The binder covers a patch of strands, helices and loops on a KTSC domain-containing protein from Alphaproteobacteria. This surface mixes acidic side chains with aromatic and other nonpolar ones. Every structure and binding outcome here is computed, and none is measured.

Target sequence: MFISPKYVPDAQWDPERWNGLSQEEAMEQMPGDVVMELGEEIASQSWRNGSWSNVYEYNGKFYSFDEVDMVEFDSPQDAFKRANIGRNDFDEIDSQYVDSKYKHLV

Starting minibinder, 63 residues: SDKEKNEIQADARKRIREVKKNPNDPEIRRIARIVLSMAIELFKIIQDLMLQRLIRKLSRLLA

Folding the sequences together gives this model.
């Protein structure tokens, strides 16, 4: 059983990199920045019309991103669905990356 | 343009993945620095939040 990223000890957190904030405070105030910096990208997709989305895994949670917002999920399936990973019916896929661990979800 | 932005962002994401997988490979790191430079130049024009986040992450991986 793998321990999720949420068990990373606080001693590894550098407040100077985060405006003097604790990890909890940074996740409350700038969650997208924390997730993208410390999390693992598990999917990314762009379409011909210029739109894009991606999915990160961080601290045992999954985060979908687009140009507007970030949404947290408990499952990679839900994050992939929100991010439209694999979907090509509204426009052609221009580029795609999916982590091999999660390719079965596409 | 949106297409140019997407291409640079996709490339930056790819280089982040490559550097994380091969952190001490000098060729991978050299290519990543080229892409980082391209992303920084684009950011001067567009100032997109996602591009800024990618620049930040890639810069720290290459430090």
């Amino acid at each position: 059983m793998f321990i999720s990223p949420k068990y990373v000890p606080d001693a590894q957190w550098d407040p100077e990199r985060w405006n003097g904030l604790s990890q909890e405070e940074a996740m409350e105030q700038m969650p997208g920045d924390v997730v993208m910096e410390l999390g693992e990208e598990i999917a990314s997709q762009s379409w011909r019309n210029g739109s894009w989305s991606n999915v990160y895994e961080y601290n045992g949670k999954f985060y979908s991103f687009d140009e507007v917002d970030m949404v947290e999920f408990d499952s990679p399936q839900d994050a992939f669905k929100r991010a439209n990973i694999g979907r090509n019916d509204f426009d052609e896929i221009d580029s795609q990356y999916v982590d091999s661990k999660y390719k079965h979800l596409v | 343009s949106d297409k140019e932005k997407n291409e640079i962002q996709a490339d930056a994401r790819k280089r982040i993945r490559e550097v994380k997988k091969n952190p001490n490979d000098p060729e991978i790191r050299r290519i990543a620095r080229i892409v980082l430079s391209m992303a920084i130049e684009l950011f001067k024009i567009i100032q997109d939040l996602m591009l800024q986040r990618l620049i930040r992450k890639l810069s720290r991986l290459l430090a």

Each step mutates the parent, the best binder so far, and is judged against it. The starting design has no reliably predicted position on the target.

## Step 1: R53K/K57R

Should we worry that R53K/K57R harms binding?

Prediction: Yes, binding is expected to worsen. Both swaps in the binder's third helix keep a positive charge. Neither design docks convincingly, so contacts cannot explain the difference. The start remains the parent.

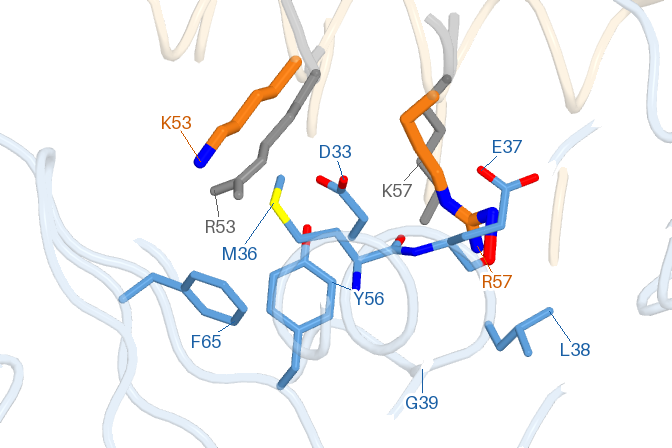
R53K/K57R near target D33, M36 and E37, with old side chains in gray, new ones in orange and target residues in blue. Throughout, dashed lines are the polar contacts of just the one model drawn; only those that persist from model to model count as bonds in the text.

## Step 2: D2R/R13M

Is D2R/R13M a better, worse or equivalent binder?

Prediction: A far better binder, and the new parent. The model now finds a definite placement. In the first helix, binder R2 forms a salt bridge with target E67, and binder M13 rests against target W52. An aspartate would likely repel that glutamate, and flexible, nonpolar methionine suits a tryptophan ring. Either mutation, or both, could drive the gain.

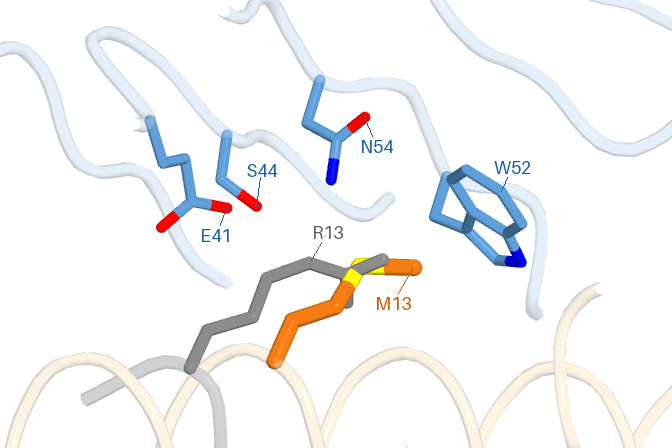
R13M beside target W52 and N54.

## Step 3: K3N/R60Q

Does K3N/R60Q leave binding increased, decreased or unchanged?

Prediction: Sharply decreased, with no trustworthy docking. In the parent, binder K3 touches target N49, while binder R60 pairs with target E37 despite lying near the positive target R17. Removing two positive charges may weaken attraction to an acidic surface, but their effects are not separated. The parent stays.

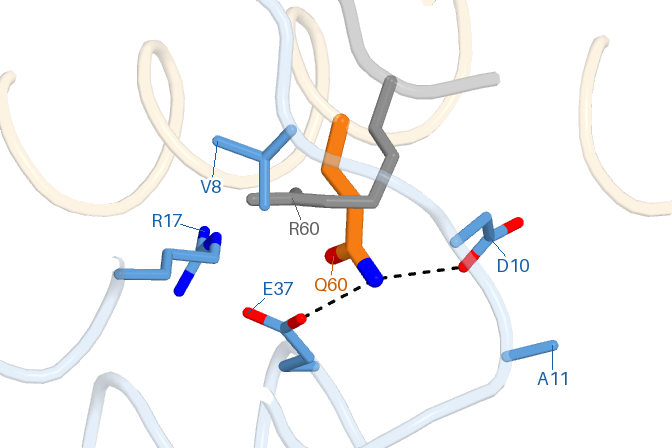
R60Q near target R17 and E37.

## Step 4: K3L/Q9I

How does K3L/Q9I alter the interaction with the target?

Prediction: The interaction is enhanced, and both mutations carry forward. Binder L3 only grazes target N49 and G50. Binder I9 keeps the glutamine's contact with target W52 but gives up its hydrogen bond, and binder N6 now bonds to that tryptophan. Binder M13 also reaches target N54, and binder K57 meets target M36. A nonpolar neighbour may suit W52, though neither mutation is tested alone.

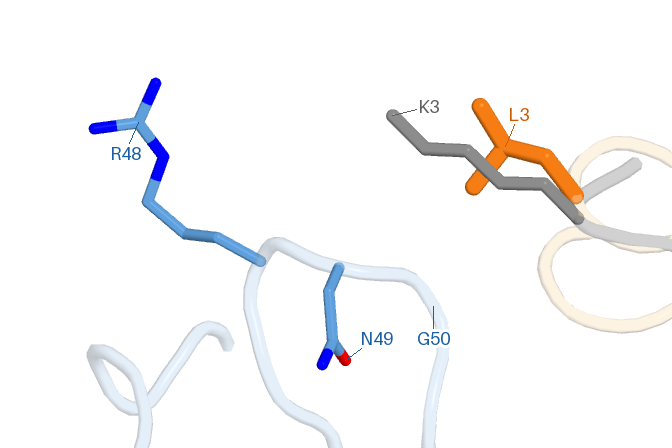
K3L beside target N49 and G50.

## Step 5: I9L/L54Y

What is the binding outcome of I9L/L54Y?

Prediction: A large reduction, so the parent stays. Binder L9 still touches target W52. Binder Y54 keeps the leucine's contact with target M36 and adds hydrogen bonds to target N54 and Y56. However, binder M13 loses target N54, and binder R17 no longer lies snugly against target E41. The bulky tyrosine may displace the first helix, though I9L could contribute.

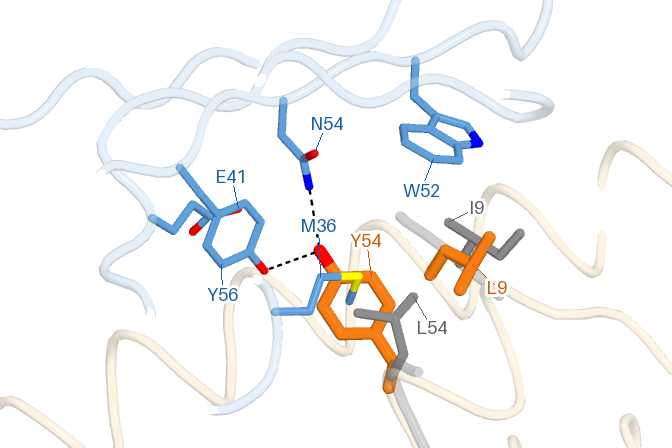
I9L/L54Y among target M36, W52, N54 and Y56.

## Step 6: M13F

Is there reason to fear that M13F hurts binding?

Prediction: Yes, binding is modelled as weaker. Binder F13 retains target W52 and N54 and adds target M36 and Y56, while binder K57 shifts from target M36 to E37. Touching more residues does not ensure a better fit: the rigid ring may crowd a site to which methionine adapts. M13 stays.

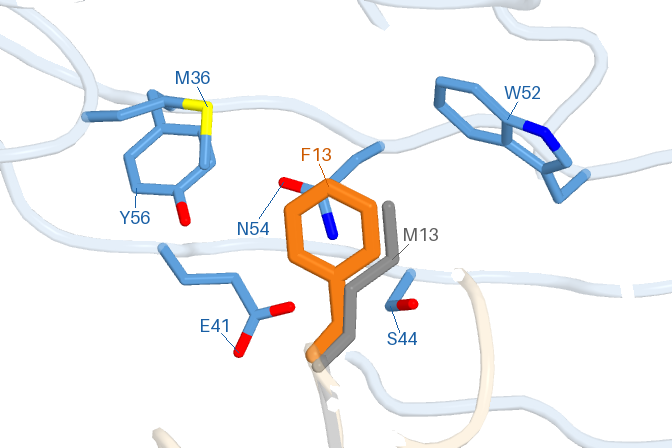
M13F among target M36, W52, N54 and Y56.

## Step 7: M13A

Does M13A make a better, worse or equivalent binder?

Prediction: A far worse binder, which the model cannot place with confidence. Alanine is probably too short to reach target W52 and N54 as methionine does. With step 6, this suggests that the site needs filling, but with the appropriate shape. M13 stays.

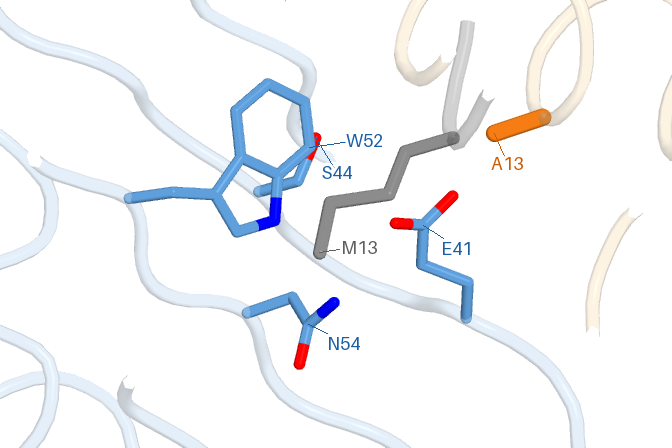
M13A beside target W52 and N54.

## Step 8: M13I/R60S

Is binding increased, decreased or unchanged by M13I/R60S?

Prediction: Greatly decreased, and the binding mode becomes uncertain. Isoleucine branches close to the backbone and may not follow methionine's path to target W52 and N54. Serine cannot reproduce binder R60's salt bridge to target E37. Either could matter, and neither is kept.

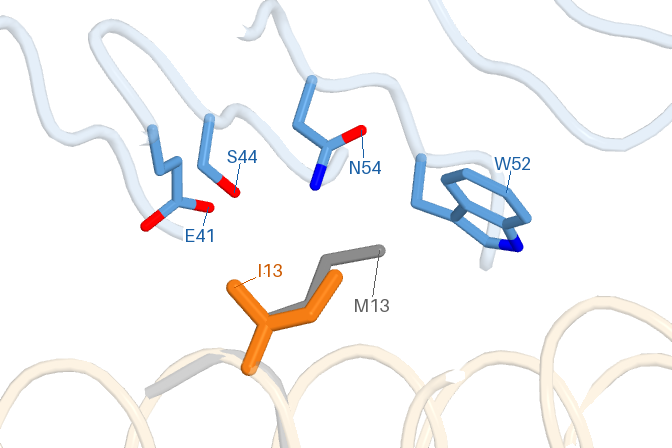
M13I laid onto the parent's pose, near target W52 and N54.

## Step 9: L54S

What does L54S do to the interaction?

Prediction: The interaction is strongly diminished, with no dependable placement. Binder L54 lies against target M36, and a small, polar serine would leave that nonpolar contact unfilled. It may also loosen the binder's own helix packing. L54 stays.

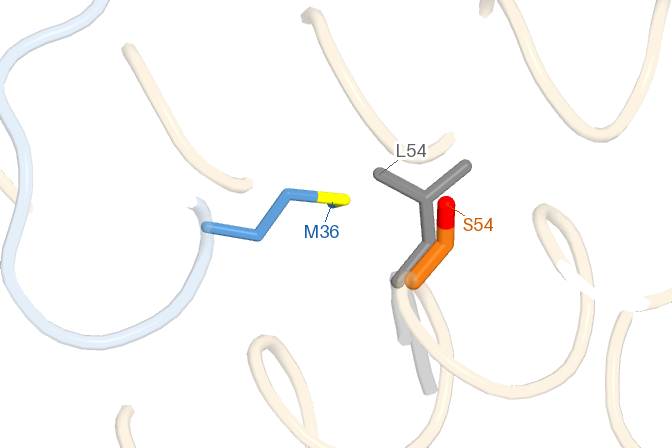
L54S beside target M36.

## Step 10: R17L

What binding outcome follows from R17L?

Prediction: A reduction. Like the arginine, binder L17 touches target E41 and Y97, but it cannot form the salt bridge with E41. Binder M13 also loses target N54. The charge appears to matter beyond simple packing, and the parent keeps its arginine.

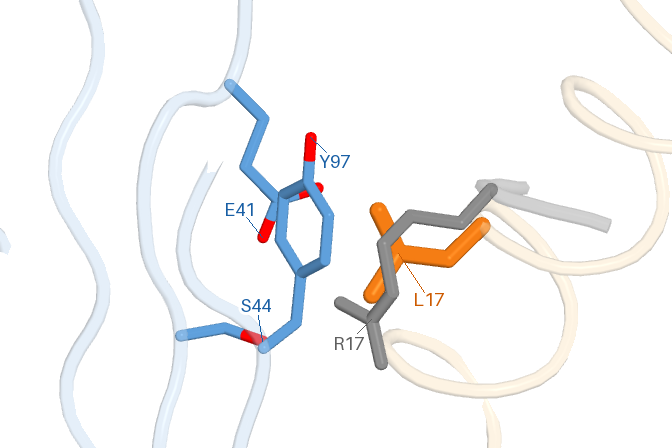
R17L near target E41 and Y97.

## Step 11: R17L/R53K

Should R17L/R53K make us worry about binding?

Prediction: Yes, binding is expected to fall steeply, and the docking becomes unreliable. R17L alone still docks, which points to R53K for the further damage. Binder R53 lies along target G32, D33 and M36 and forms a salt bridge with D33. Lysine keeps the charge but lacks arginine's broad, flat tip, so shape probably counts too. The parent stays.

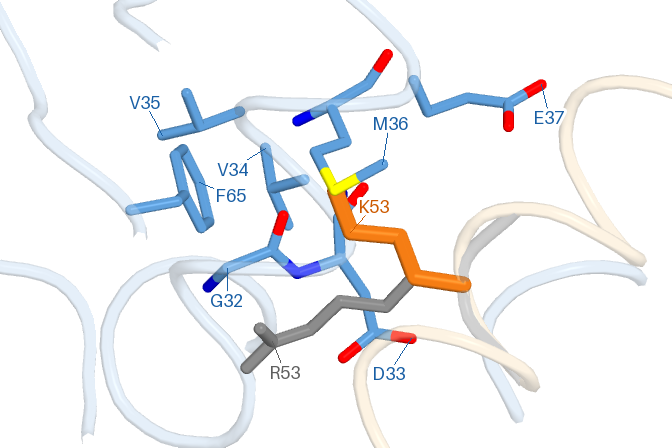
R53K laid onto the parent's pose, near target G32, D33 and M36.

## Step 12: R2L/R53A

How does R2L/R53A rate as a binder: better, worse or equivalent?

Prediction: Far worse, with no clear position on the target. The mutations remove the charges that pair with target E67 and D33, and alanine probably cannot reach across target G32 and M36. The shares of the loss are unknown. Both arginines stay.

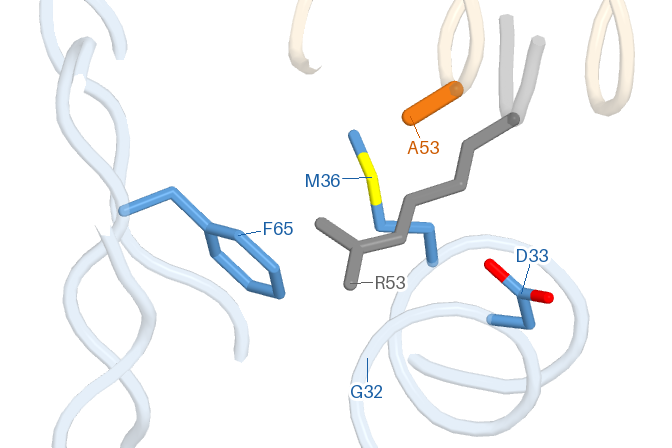
R53A near target G32, D33 and M36.

## Step 13: K20R/R53E

Would you class binding after K20R/R53E as increased, decreased or unchanged?

Prediction: Heavily decreased, without a credible docking. Arginine could in principle preserve binder K20's salt bridge with target E40. Glutamate at binder position 53 would face the like charge of target D33, making it the likelier cause, though this is not isolated. The parent stays.

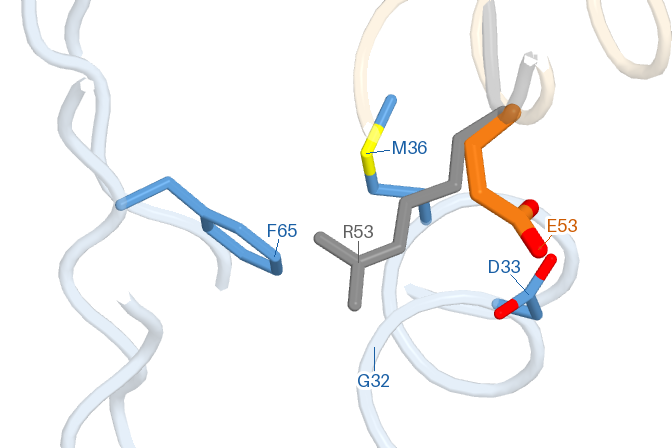
R53E laid onto the parent's pose, near target D33 and M36.

## Step 14: N6S/R60V

In what way does N6S/R60V change the interaction?

Prediction: The interaction is greatly diminished. Binder S6 keeps the asparagine's hydrogen bonds to target E67 and the G50 backbone, but neither bonds to nor touches target W52. Binder V60 merely brushes target R17 and E37 and loses the salt bridge. Binder R56 switches from target D33 to E37, and binder K57 leaves target M36 for the E37 backbone. Both new side chains may be too short, and neither is kept.

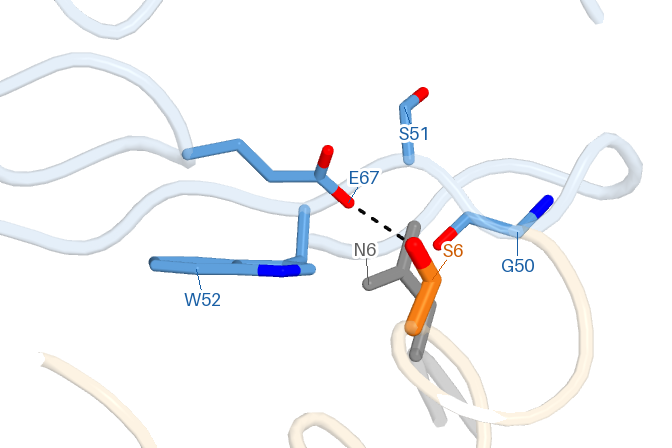
N6S near target G50, W52 and E67.

## Step 15: R53I/R56Q

What happens to binding with R53I/R56Q?

Prediction: A large reduction, and the model settles on no convincing complex. Both parent arginines form salt bridges with target D33, and neither replacement offers it a positive charge. This fits the other losses involving binder position 53, although R56Q may contribute. The parent stays.

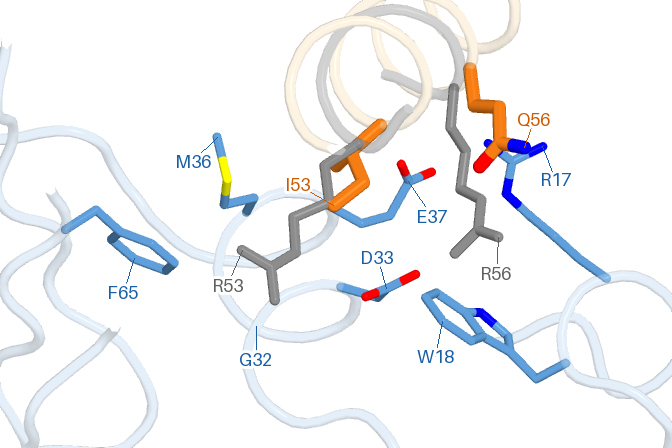
R53I/R56Q near target W18, D33 and M36.

## Step 16: R60I

Need we worry that R60I damages binding?

Prediction: No, it seems to leave binding about the same, and the parent stays. Binder I60 still lies against target R17 and E37. It loses the salt bridge to E37 but also the repulsion from R17, and these may cancel. Binder R56 trades its salt bridge with target D33 for contact with target W18. Charge at binder position 60 thus looks dispensable, at least when enough bulk remains.

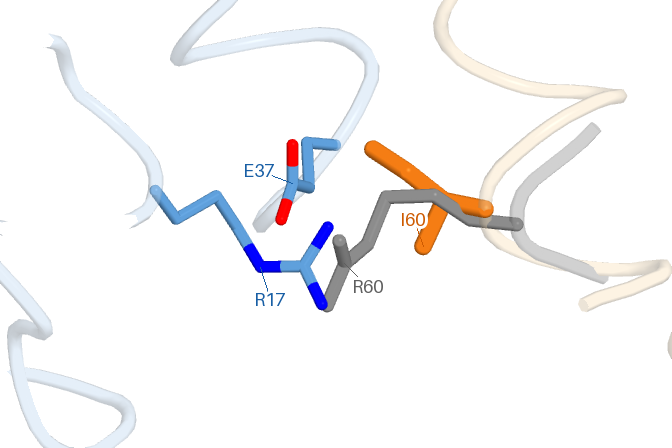
R60I beside target R17 and E37.

## Step 17: L3H/I9V

Is the L3H/I9V binder better, worse or equivalent?

Prediction: Far worse. Binder H3 gains a hydrogen bond to the backbone of target N49, which leucine hardly reaches. Binder V9 still meets target W52, while binder K57 loses target M36. Valine may cover the ring less fully, but the contacts do not explain so large a drop. The parent stays.

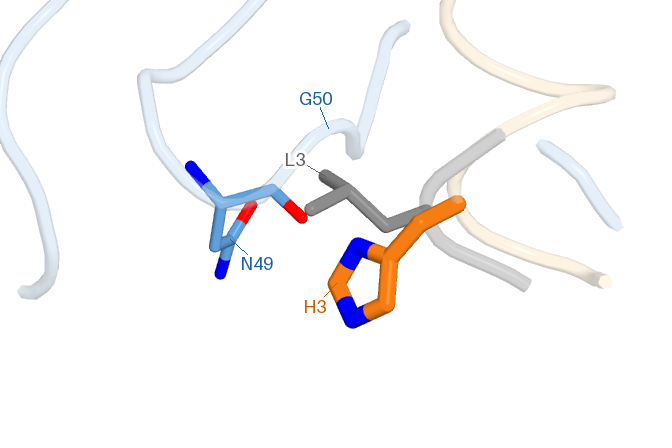
L3H beside target N49 and G50.

## Step 18: A10V

With A10V, is binding increased, decreased or unchanged?

Prediction: Increased, and the mutation is kept. Binder A10 scarcely reaches target S46, whereas V10 sits against both S46 and W52. The extra methyl groups plausibly fill a gap beside the tryptophan. Binder R56 gives up its salt bridge with target D33 and meets target W18, and binder K57 hydrogen bonds to the target E37 backbone.

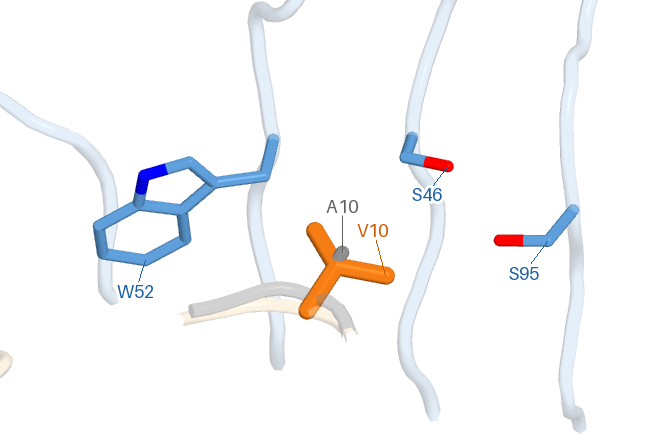
A10V beside target S46 and W52.

## What this target wants

The best design carries D2R/K3L/Q9I/A10V/R13M. It has a confidently modelled interface and is predicted to bind far better than the start.

Final sequence: SRLEKNEIIVDAMKRIREVKKNPNDPEIRRIARIVLSMAIELFKIIQDLMLQRLIRKLSRLLA

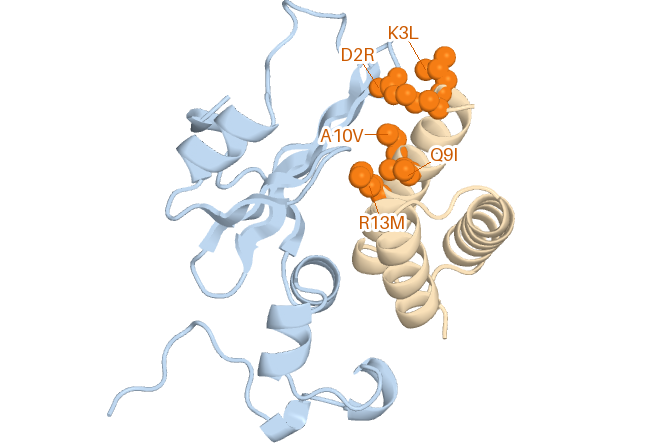
The final complex, with the target in pale blue, the binder in pale orange and side chains that differ from the start as orange spheres.

The predictions favor a close-fitting nonpolar cluster around target W52, made of binder I9, V10, M13 and M50, with binder N6 supplying a hydrogen bond. Binder position 13 does best with a long, flexible side chain. Binder M50, never varied here, joins binder L54 in covering target M36.

Around this cluster, the predictions favor positive side chains facing the target's acids: binder R2 with target E67, R17 with E41, K20 with E40, and R53 with D33. Arginine seems especially suited to binder position 53, since every variant replacing it fares worse, though always alongside another mutation. Binder position 60 accepts isoleucine, and binder R56's salt bridge to target D33 appears expendable.

The predictions disfavor alanine or phenylalanine at binder position 13, serine at 54 and leucine at 17. They also caution against trading a good fit for extra hydrogen bonds, since the variants with binder Y54 or H3 add such bonds and are still expected to bind far worse.